Scientist: The target is a ribosomal protein eL8/eL30/eS12/Gadd45 domain-containing protein from Clostridia.

Target sequence: MEIKNNTRLYGMLGFAMRAGRVIIGTEIVCSSMSRRGKDSPKLVLVSFTASAGTKKKVLTKSEFYHIDCIVIDIDSGELGRLLGKTYAPTVIAITDERFADEIKRAIGSDNQGGDQ

Starting minibinder: MSLEEELKERLKKNFPGVDEDIKLFIAMMKLLFLRLVEKYGGPDTDPEKRKELIKEFEEFLKEYEKKIDKELADFGREVFKELYEVFEEYIQ

Colleague: All structures and effects on binding here are computed, and none has been tested experimentally.

Scientist: Tell me if p.Leu34His + p.Tyr64Glu compromises binding. On the binder, Leu34 in helix 2 grazes target Arg98, and Tyr64 in helix 3 rests against target Gly11 and Phe15.

Colleague: Yes, predicted binding is badly compromised, and no reliable pose emerges. Trading an aromatic ring for a charge beside target Phe15 may be costly, but either edit could be responsible.

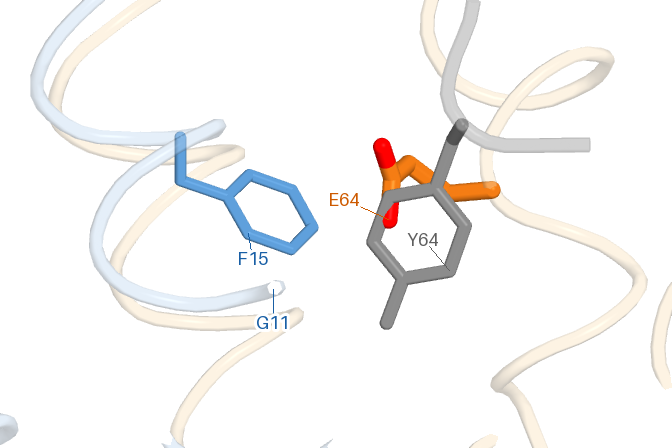
The p.Tyr64Glu edit overlaid on the parent's pose near target Gly11 and Phe15, with the old side chain gray, the new one orange and target residues blue. Dashes in these pictures mark polar contacts in a single prediction; the description keeps to bonds found in a majority of the models.

Scientist: How does p.Leu34Arg alone, at that light contact with target Arg98, stack up against the parent, still our starting design?

Colleague: Far behind it in the predictions, again without a trustworthy pose. Repulsion between the two arginines is plausible, though there are no contacts to confirm it.

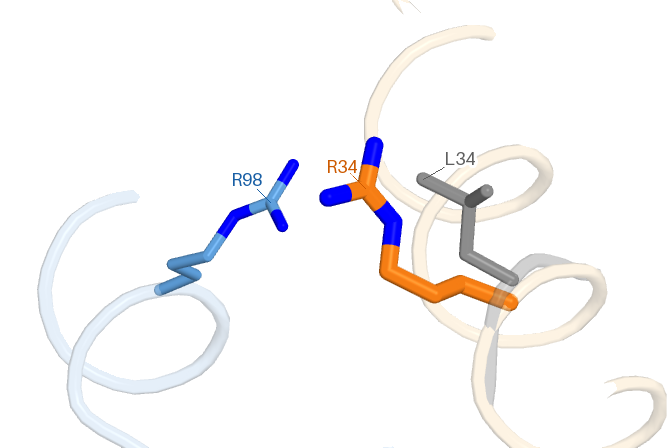
The p.Leu34Arg edit overlaid on the parent's pose near target Arg98.

Scientist: Does p.Glu4Gln + p.Glu59Leu give better affinity? Binder Glu4, in helix 1, forms a salt bridge with target Arg98, while Glu59, in helix 3, brushes target Arg18.

Colleague: No, poorer predicted affinity. Gln4 hardly reaches Arg98, Leu59 makes no lasting contact, and binder Glu63 loses its salt bridge to Arg18. Weaker charge pairing with both arginines probably explains it.

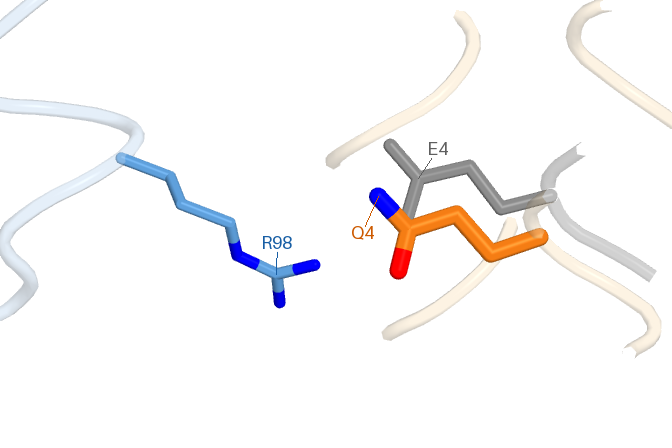
The p.Glu4Gln edit beside target Arg98.

Scientist: Summarise the consequence of p.Arg35Asp + p.Glu59Asp. Binder Arg35, in helix 2, hydrogen-bonds to the backbone of target Ala19 and lies against Ala19 and the like-charged Arg21. Glu59 just skims target Arg18.

Colleague: Reduced binding is predicted. Asp35 keeps the Ala19 contact, loses the hydrogen bond and gains salt bridges to target Arg21 and Arg98, while Asp59 still skims Arg18. Those contacts look favorable and don't explain the decline.

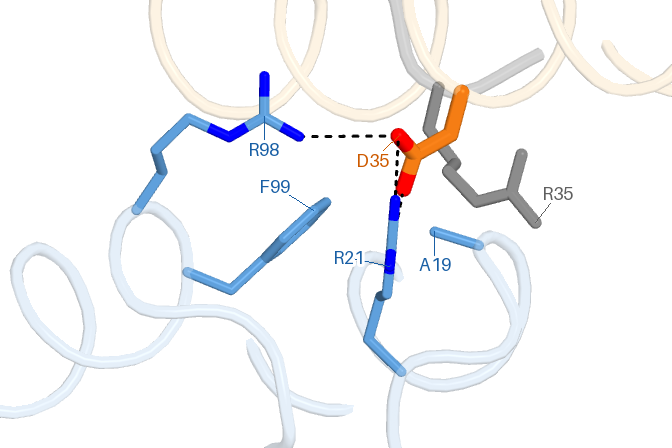
The p.Arg35Asp edit among target Ala19, Arg21, Arg98 and Phe99.

Scientist: Does p.Lys12Glu + p.Arg35Ala lose or gain affinity? Binder Lys12, in helix 1, has no stable target contact, and Arg35 still sits against target Ala19 and Arg21.

Colleague: It gains predicted affinity and becomes the parent. Glu12 stays off the interface and Ala35 touches Ala19. Binder Glu38 now pairs with Arg21, though Leu24 loses target Ala106. A small neutral residue may relieve repulsion without placing another charge against Ala19, but Glu12 could contribute too.

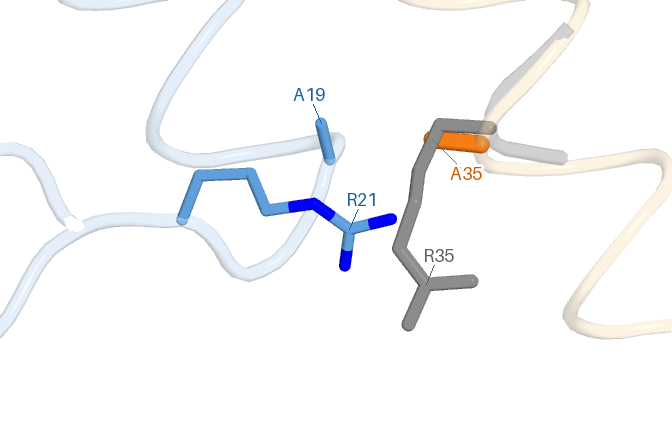
The p.Arg35Ala edit beside target Ala19 and Arg21.

Scientist: Is p.Glu20Asp likely to hurt the interaction? Binder Glu20, in helix 2, has no persistent target contact in this parent.

Colleague: No, the modeled interaction stays about the same, so the parent stands. Asp20 also makes no lasting contact, and shortening a free side chain while keeping its charge presumably changes little.

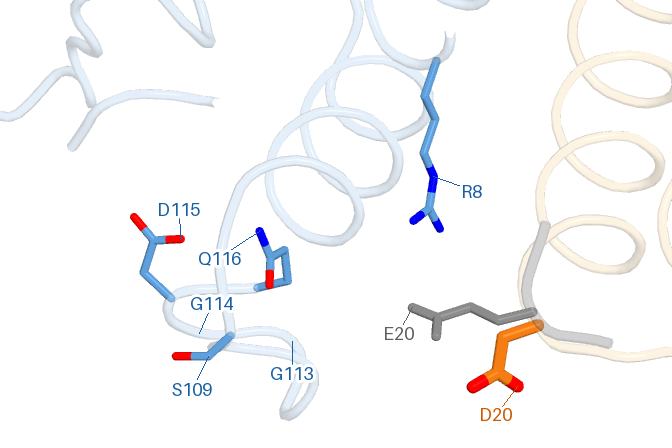
The p.Glu20Asp edit with target Arg8, Ser109 and Gly113 through Gln116.

Scientist: Tell me if p.Met29Tyr + p.Ile68Ser compromises binding. Binder Met29, in helix 2, leans on target Phe15, and Ile68, in helix 3, lightly touches target Thr7, Tyr10 and Gly11.

Colleague: Yes, severely, according to the prediction, which finds no dependable pose. Tyrosine may be too bulky beside Phe15, or serine may remove useful hydrophobic support.

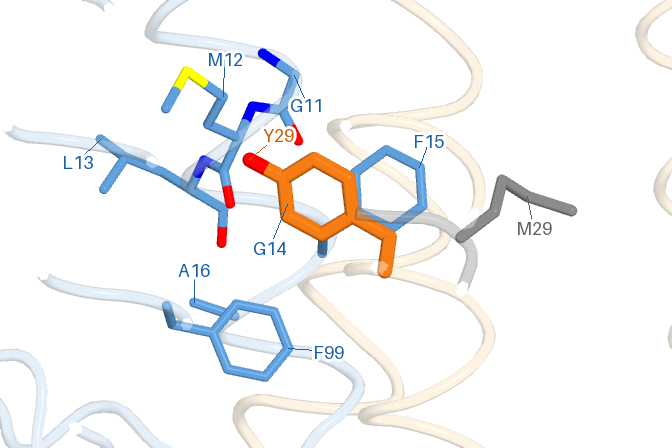
The p.Met29Tyr edit overlaid on the parent's pose near target Gly11 through Ala16 and Phe99.

Scientist: How does p.Leu24Phe compare with the parent? Binder Leu24, in helix 2, contacts target Arg8 and Met12.

Colleague: It comes out ahead in predicted binding and is carried forward. Phe24 keeps both contacts and adds target Arg105 and Ala106, while binder Ala27 settles against target Glu102. The broad ring likely covers more of this patch, where arginine stems offer nonpolar surface alongside methionine and alanine.

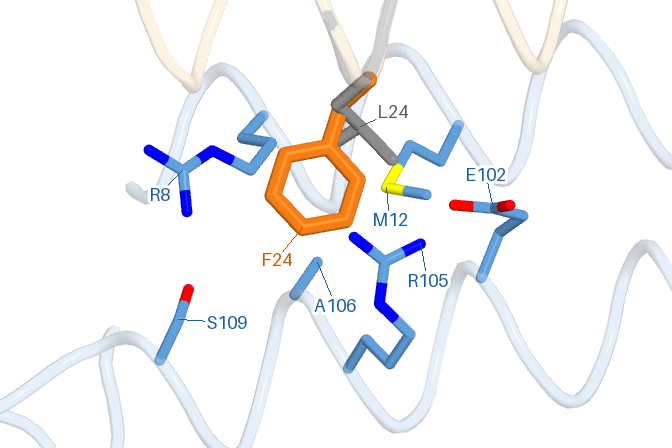
The p.Leu24Phe edit among target Arg8, Met12, Glu102, Arg105, Ala106 and Ser109.

Scientist: Does p.Phe24Arg + p.Met29Ile improve affinity? Binder Phe24 covers target Arg8, Met12, Arg105 and Ala106, and Met29 meets target Phe15.

Colleague: No, affinity is expected to be poorer. Arg24 retains Met12 and Ala106 and pairs with target Glu102, but sits near the positive Arg8. Binder Ala27 loses Glu102, while Ile29 still meets Phe15. Repulsion and the missing ring may outweigh the salt bridge, though isoleucine's branching could also matter.

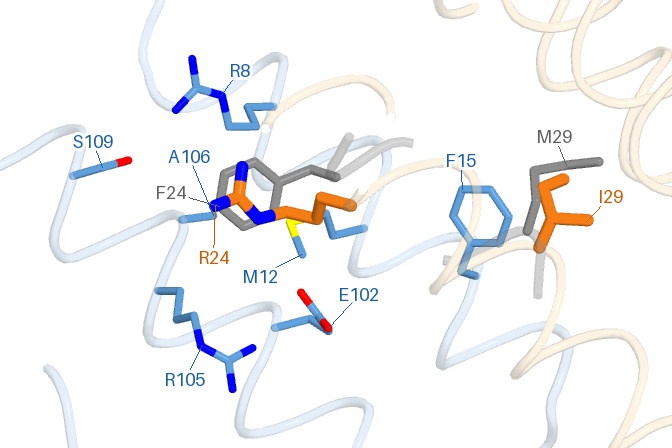
The p.Phe24Arg + p.Met29Ile edits with target Arg8, Met12, Phe15, Glu102, Arg105 and Ala106.

Scientist: Summarise what p.Leu32Tyr + p.Glu56Arg does. Binder Leu32, in helix 2, nestles against target Phe15, Arg18 and Ala19. Glu56, in helix 3, lies along Arg18 and forms a salt bridge with it.

Colleague: Greatly reduced binding is predicted. Tyr32 keeps the same neighbors, but Arg56 makes no stable target contact. Reversing the charge beside Arg18 is a likely cause, although tyrosine might also crowd the site.

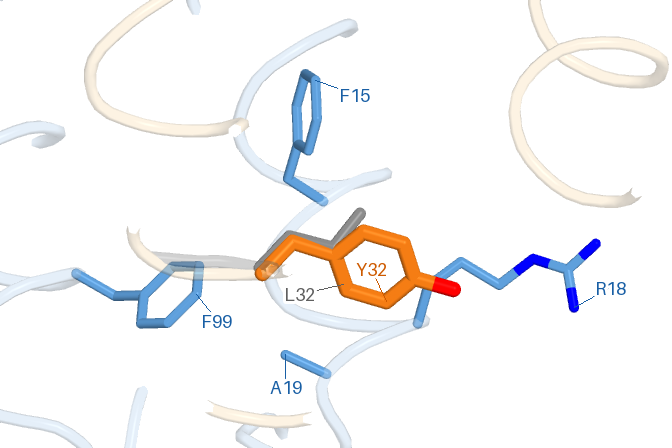
The p.Leu32Tyr edit among target Phe15, Arg18, Ala19 and Phe99.

Scientist: Does p.Met28Glu + p.Glu56Asp lose or gain affinity? Binder Met28, in helix 2, touches target Met12, Phe15, Phe99 and Glu102, and Glu56 pairs with target Arg18.

Colleague: It loses a great deal of predicted affinity. Glu28 keeps only Met12 and Phe15, and binder Ala27 loses Glu102. Asp56 retains the salt bridge and adds a backbone hydrogen bond, but no longer lies along Arg18. A carboxylate among hydrophobic residues is probably costly, and the shorter acid may fit less well.

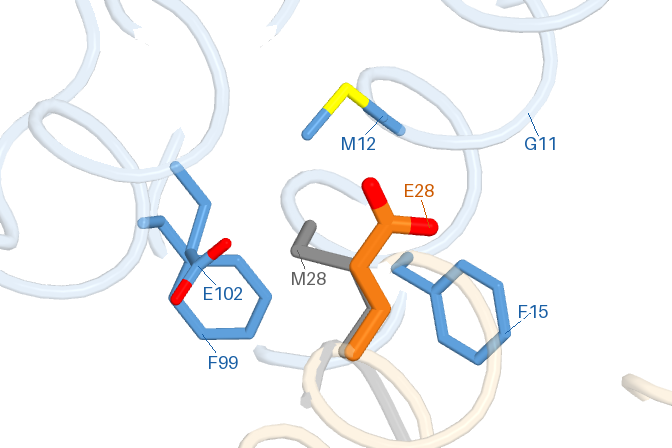
The p.Met28Glu edit among target Gly11, Met12, Phe15, Phe99 and Glu102.

Scientist: Is p.Glu56Ser by itself likely to hurt, given that glutamate's packing and salt bridge with target Arg18?

Colleague: Yes, it is predicted to hurt a lot. Ser56 hydrogen-bonds to Arg18, binder Glu59 picks up a salt bridge to it, and binder Ile68 gains target Thr7, yet these don't compensate. This single edit suggests that position 56 needs glutamate's charge, its reach, or both.

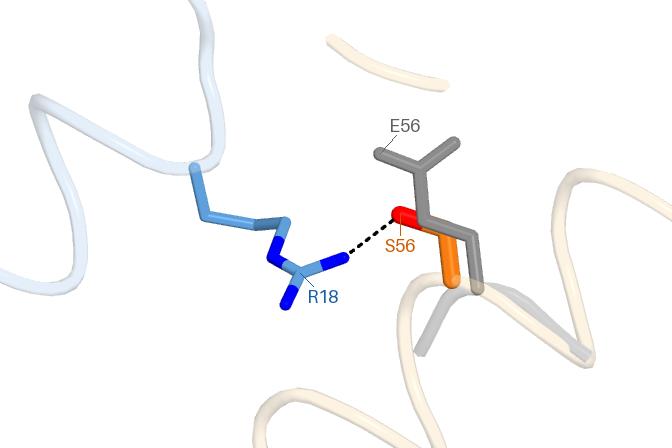
The p.Glu56Ser edit beside target Arg18.

Scientist: Tell me if p.Glu20His + p.Ile68Leu compromises binding. In the current parent, Glu20 hydrogen-bonds to target Ser109, and Ile68 rests on target Tyr10.

Colleague: Yes, modeled binding is compromised. His20 has no lasting contact, while Leu68 still rests on Tyr10. Losing the hydrogen bond or the negative charge may matter, as may leucine's different shape.

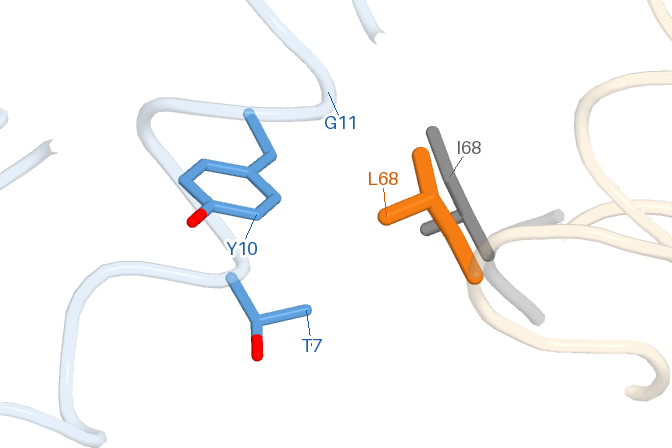
The p.Ile68Leu edit beside target Thr7, Tyr10 and Gly11.

Scientist: How does p.Phe24Leu + p.Leu31Glu stack up? Binder Phe24 spans target Arg8, Met12, Arg105 and Ala106, and Leu31, in helix 2, lies against target Arg98 and Phe99.

Colleague: Far behind the parent in predicted binding. Leu24 swaps Arg105 for target Glu102, which binder Ala27 loses, and binder Ile68 gains target Thr7. Glu31 keeps both neighbors and adds a salt bridge to Arg98. Undoing the earlier gain at 24 probably hurts, and a charge against Phe99 may add to that.

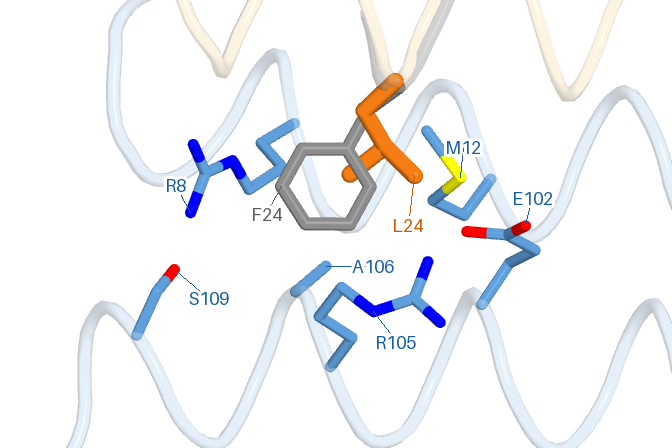
The p.Phe24Leu edit among target Arg8, Met12, Glu102, Arg105, Ala106 and Ser109.

Scientist: Does p.Asp21Val + p.Leu31Asn give better affinity? Binder Asp21, in helix 2, forms a salt bridge with target Arg8, and Leu31 contacts target Arg98 and Phe99.

Colleague: No, much poorer predicted affinity. Val21 scarcely reaches Arg8. Asn31 keeps its neighbors, and binder Leu34 now presses on Arg98. The lost salt bridge and another polar group against Phe99 are both plausible causes.

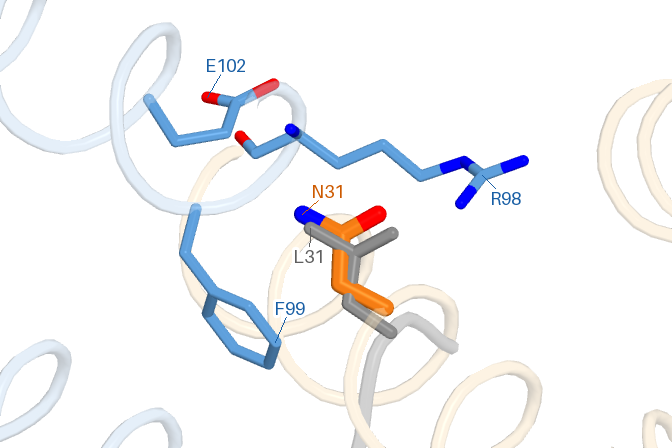
The p.Leu31Asn edit beside target Arg98, Phe99 and Glu102.

Scientist: Summarise the effect of p.Met28Gly + p.Met29Ala. Both binder methionines touch target Phe15, and Met28 also reaches target Met12, Phe99 and Glu102.

Colleague: Enhanced binding is predicted, making this the parent. Gly28 only grazes Met12, Phe15 and Phe99, Ala29 still meets Phe15, and binder Lys67 gains a hydrogen bond to the backbone of target Arg81. Less bulk may let the helix seat better, but the contacts don't fully explain the gain, and neither edit can be credited alone.

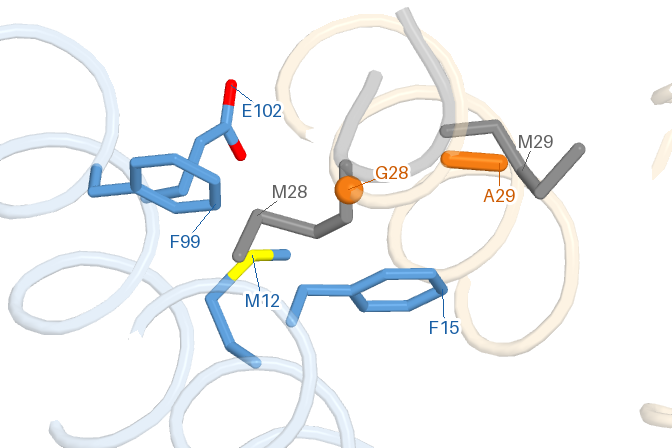
The p.Met28Gly + p.Met29Ala edits with target Met12, Phe15, Phe99 and Glu102.

Scientist: Does p.Glu56Ile + p.Tyr64His lose or gain affinity? Binder Glu56 pairs with target Arg18, and Tyr64 covers target Gly11 and Phe15.

Colleague: It loses predicted affinity. Ile56 lies against Arg18 without a salt bridge, and His64 leaves Phe15 and only brushes Gly11. Both losses could contribute, so the parent stays.

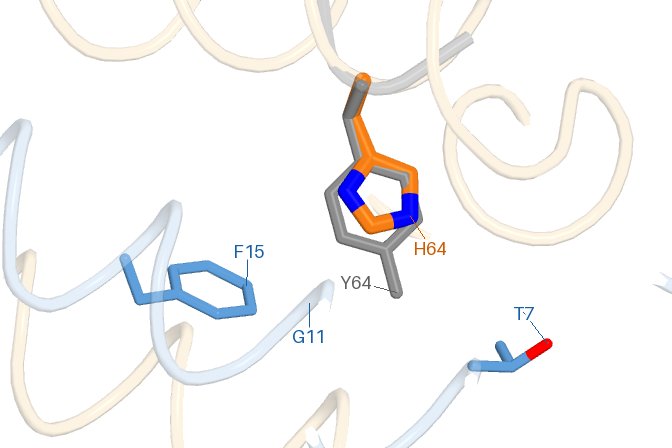
The p.Tyr64His edit beside target Thr7, Gly11 and Phe15.

Scientist: Which design is best overall?

Colleague: The one carrying p.Lys12Glu + p.Leu24Phe + p.Met28Gly + p.Met29Ala + p.Arg35Ala. It has a confidently modeled interface and is predicted to bind far better than the start.

Final sequence: MSLEEELKERLEKNFPGVDEDIKFFIAGAKLLFLALVEKYGGPDTDPEKRKELIKEFEEFLKEYEKKIDKELADFGREVFKELYEVFEEYIQ

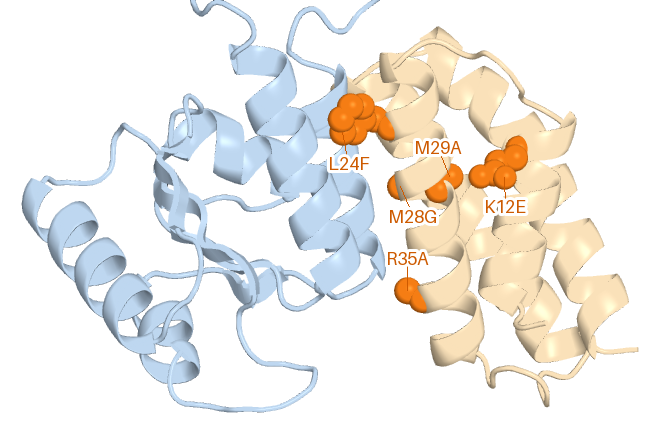
The final complex, with the target pale blue, the binder pale orange and side chains that differ from the start as orange spheres.

Scientist: What does this target want from a binder?

Colleague: The predictions favor a hydrophobic face on helices 2 and 3, bordered by acids. Binder Phe25, Ala29, Leu32, Phe60 and Tyr64 surround target Phe15, Leu31 covers target Arg98 and Phe99, and Ile68 meets target Thr7 and Tyr10. An aromatic ring at binder position 24 suits the patch around target Met12. Small residues are favored at 28, 29 and 35, though those came in paired edits.

Around the edge, binder Glu4, Asp21 and Glu38 pair with target Arg98, Arg8 and Arg21, respectively, while Glu56 and Glu63 hold target Arg18. Every variant replacing Glu56 fares worse.

The predictions argue against arginine at binder position 34 and serine at 56. Less certainly, they disfavor polar side chains at 28 and 31, tyrosine at 29 and losing Tyr64. An added salt bridge is no guarantee of stronger predicted binding, especially where it replaces hydrophobic packing.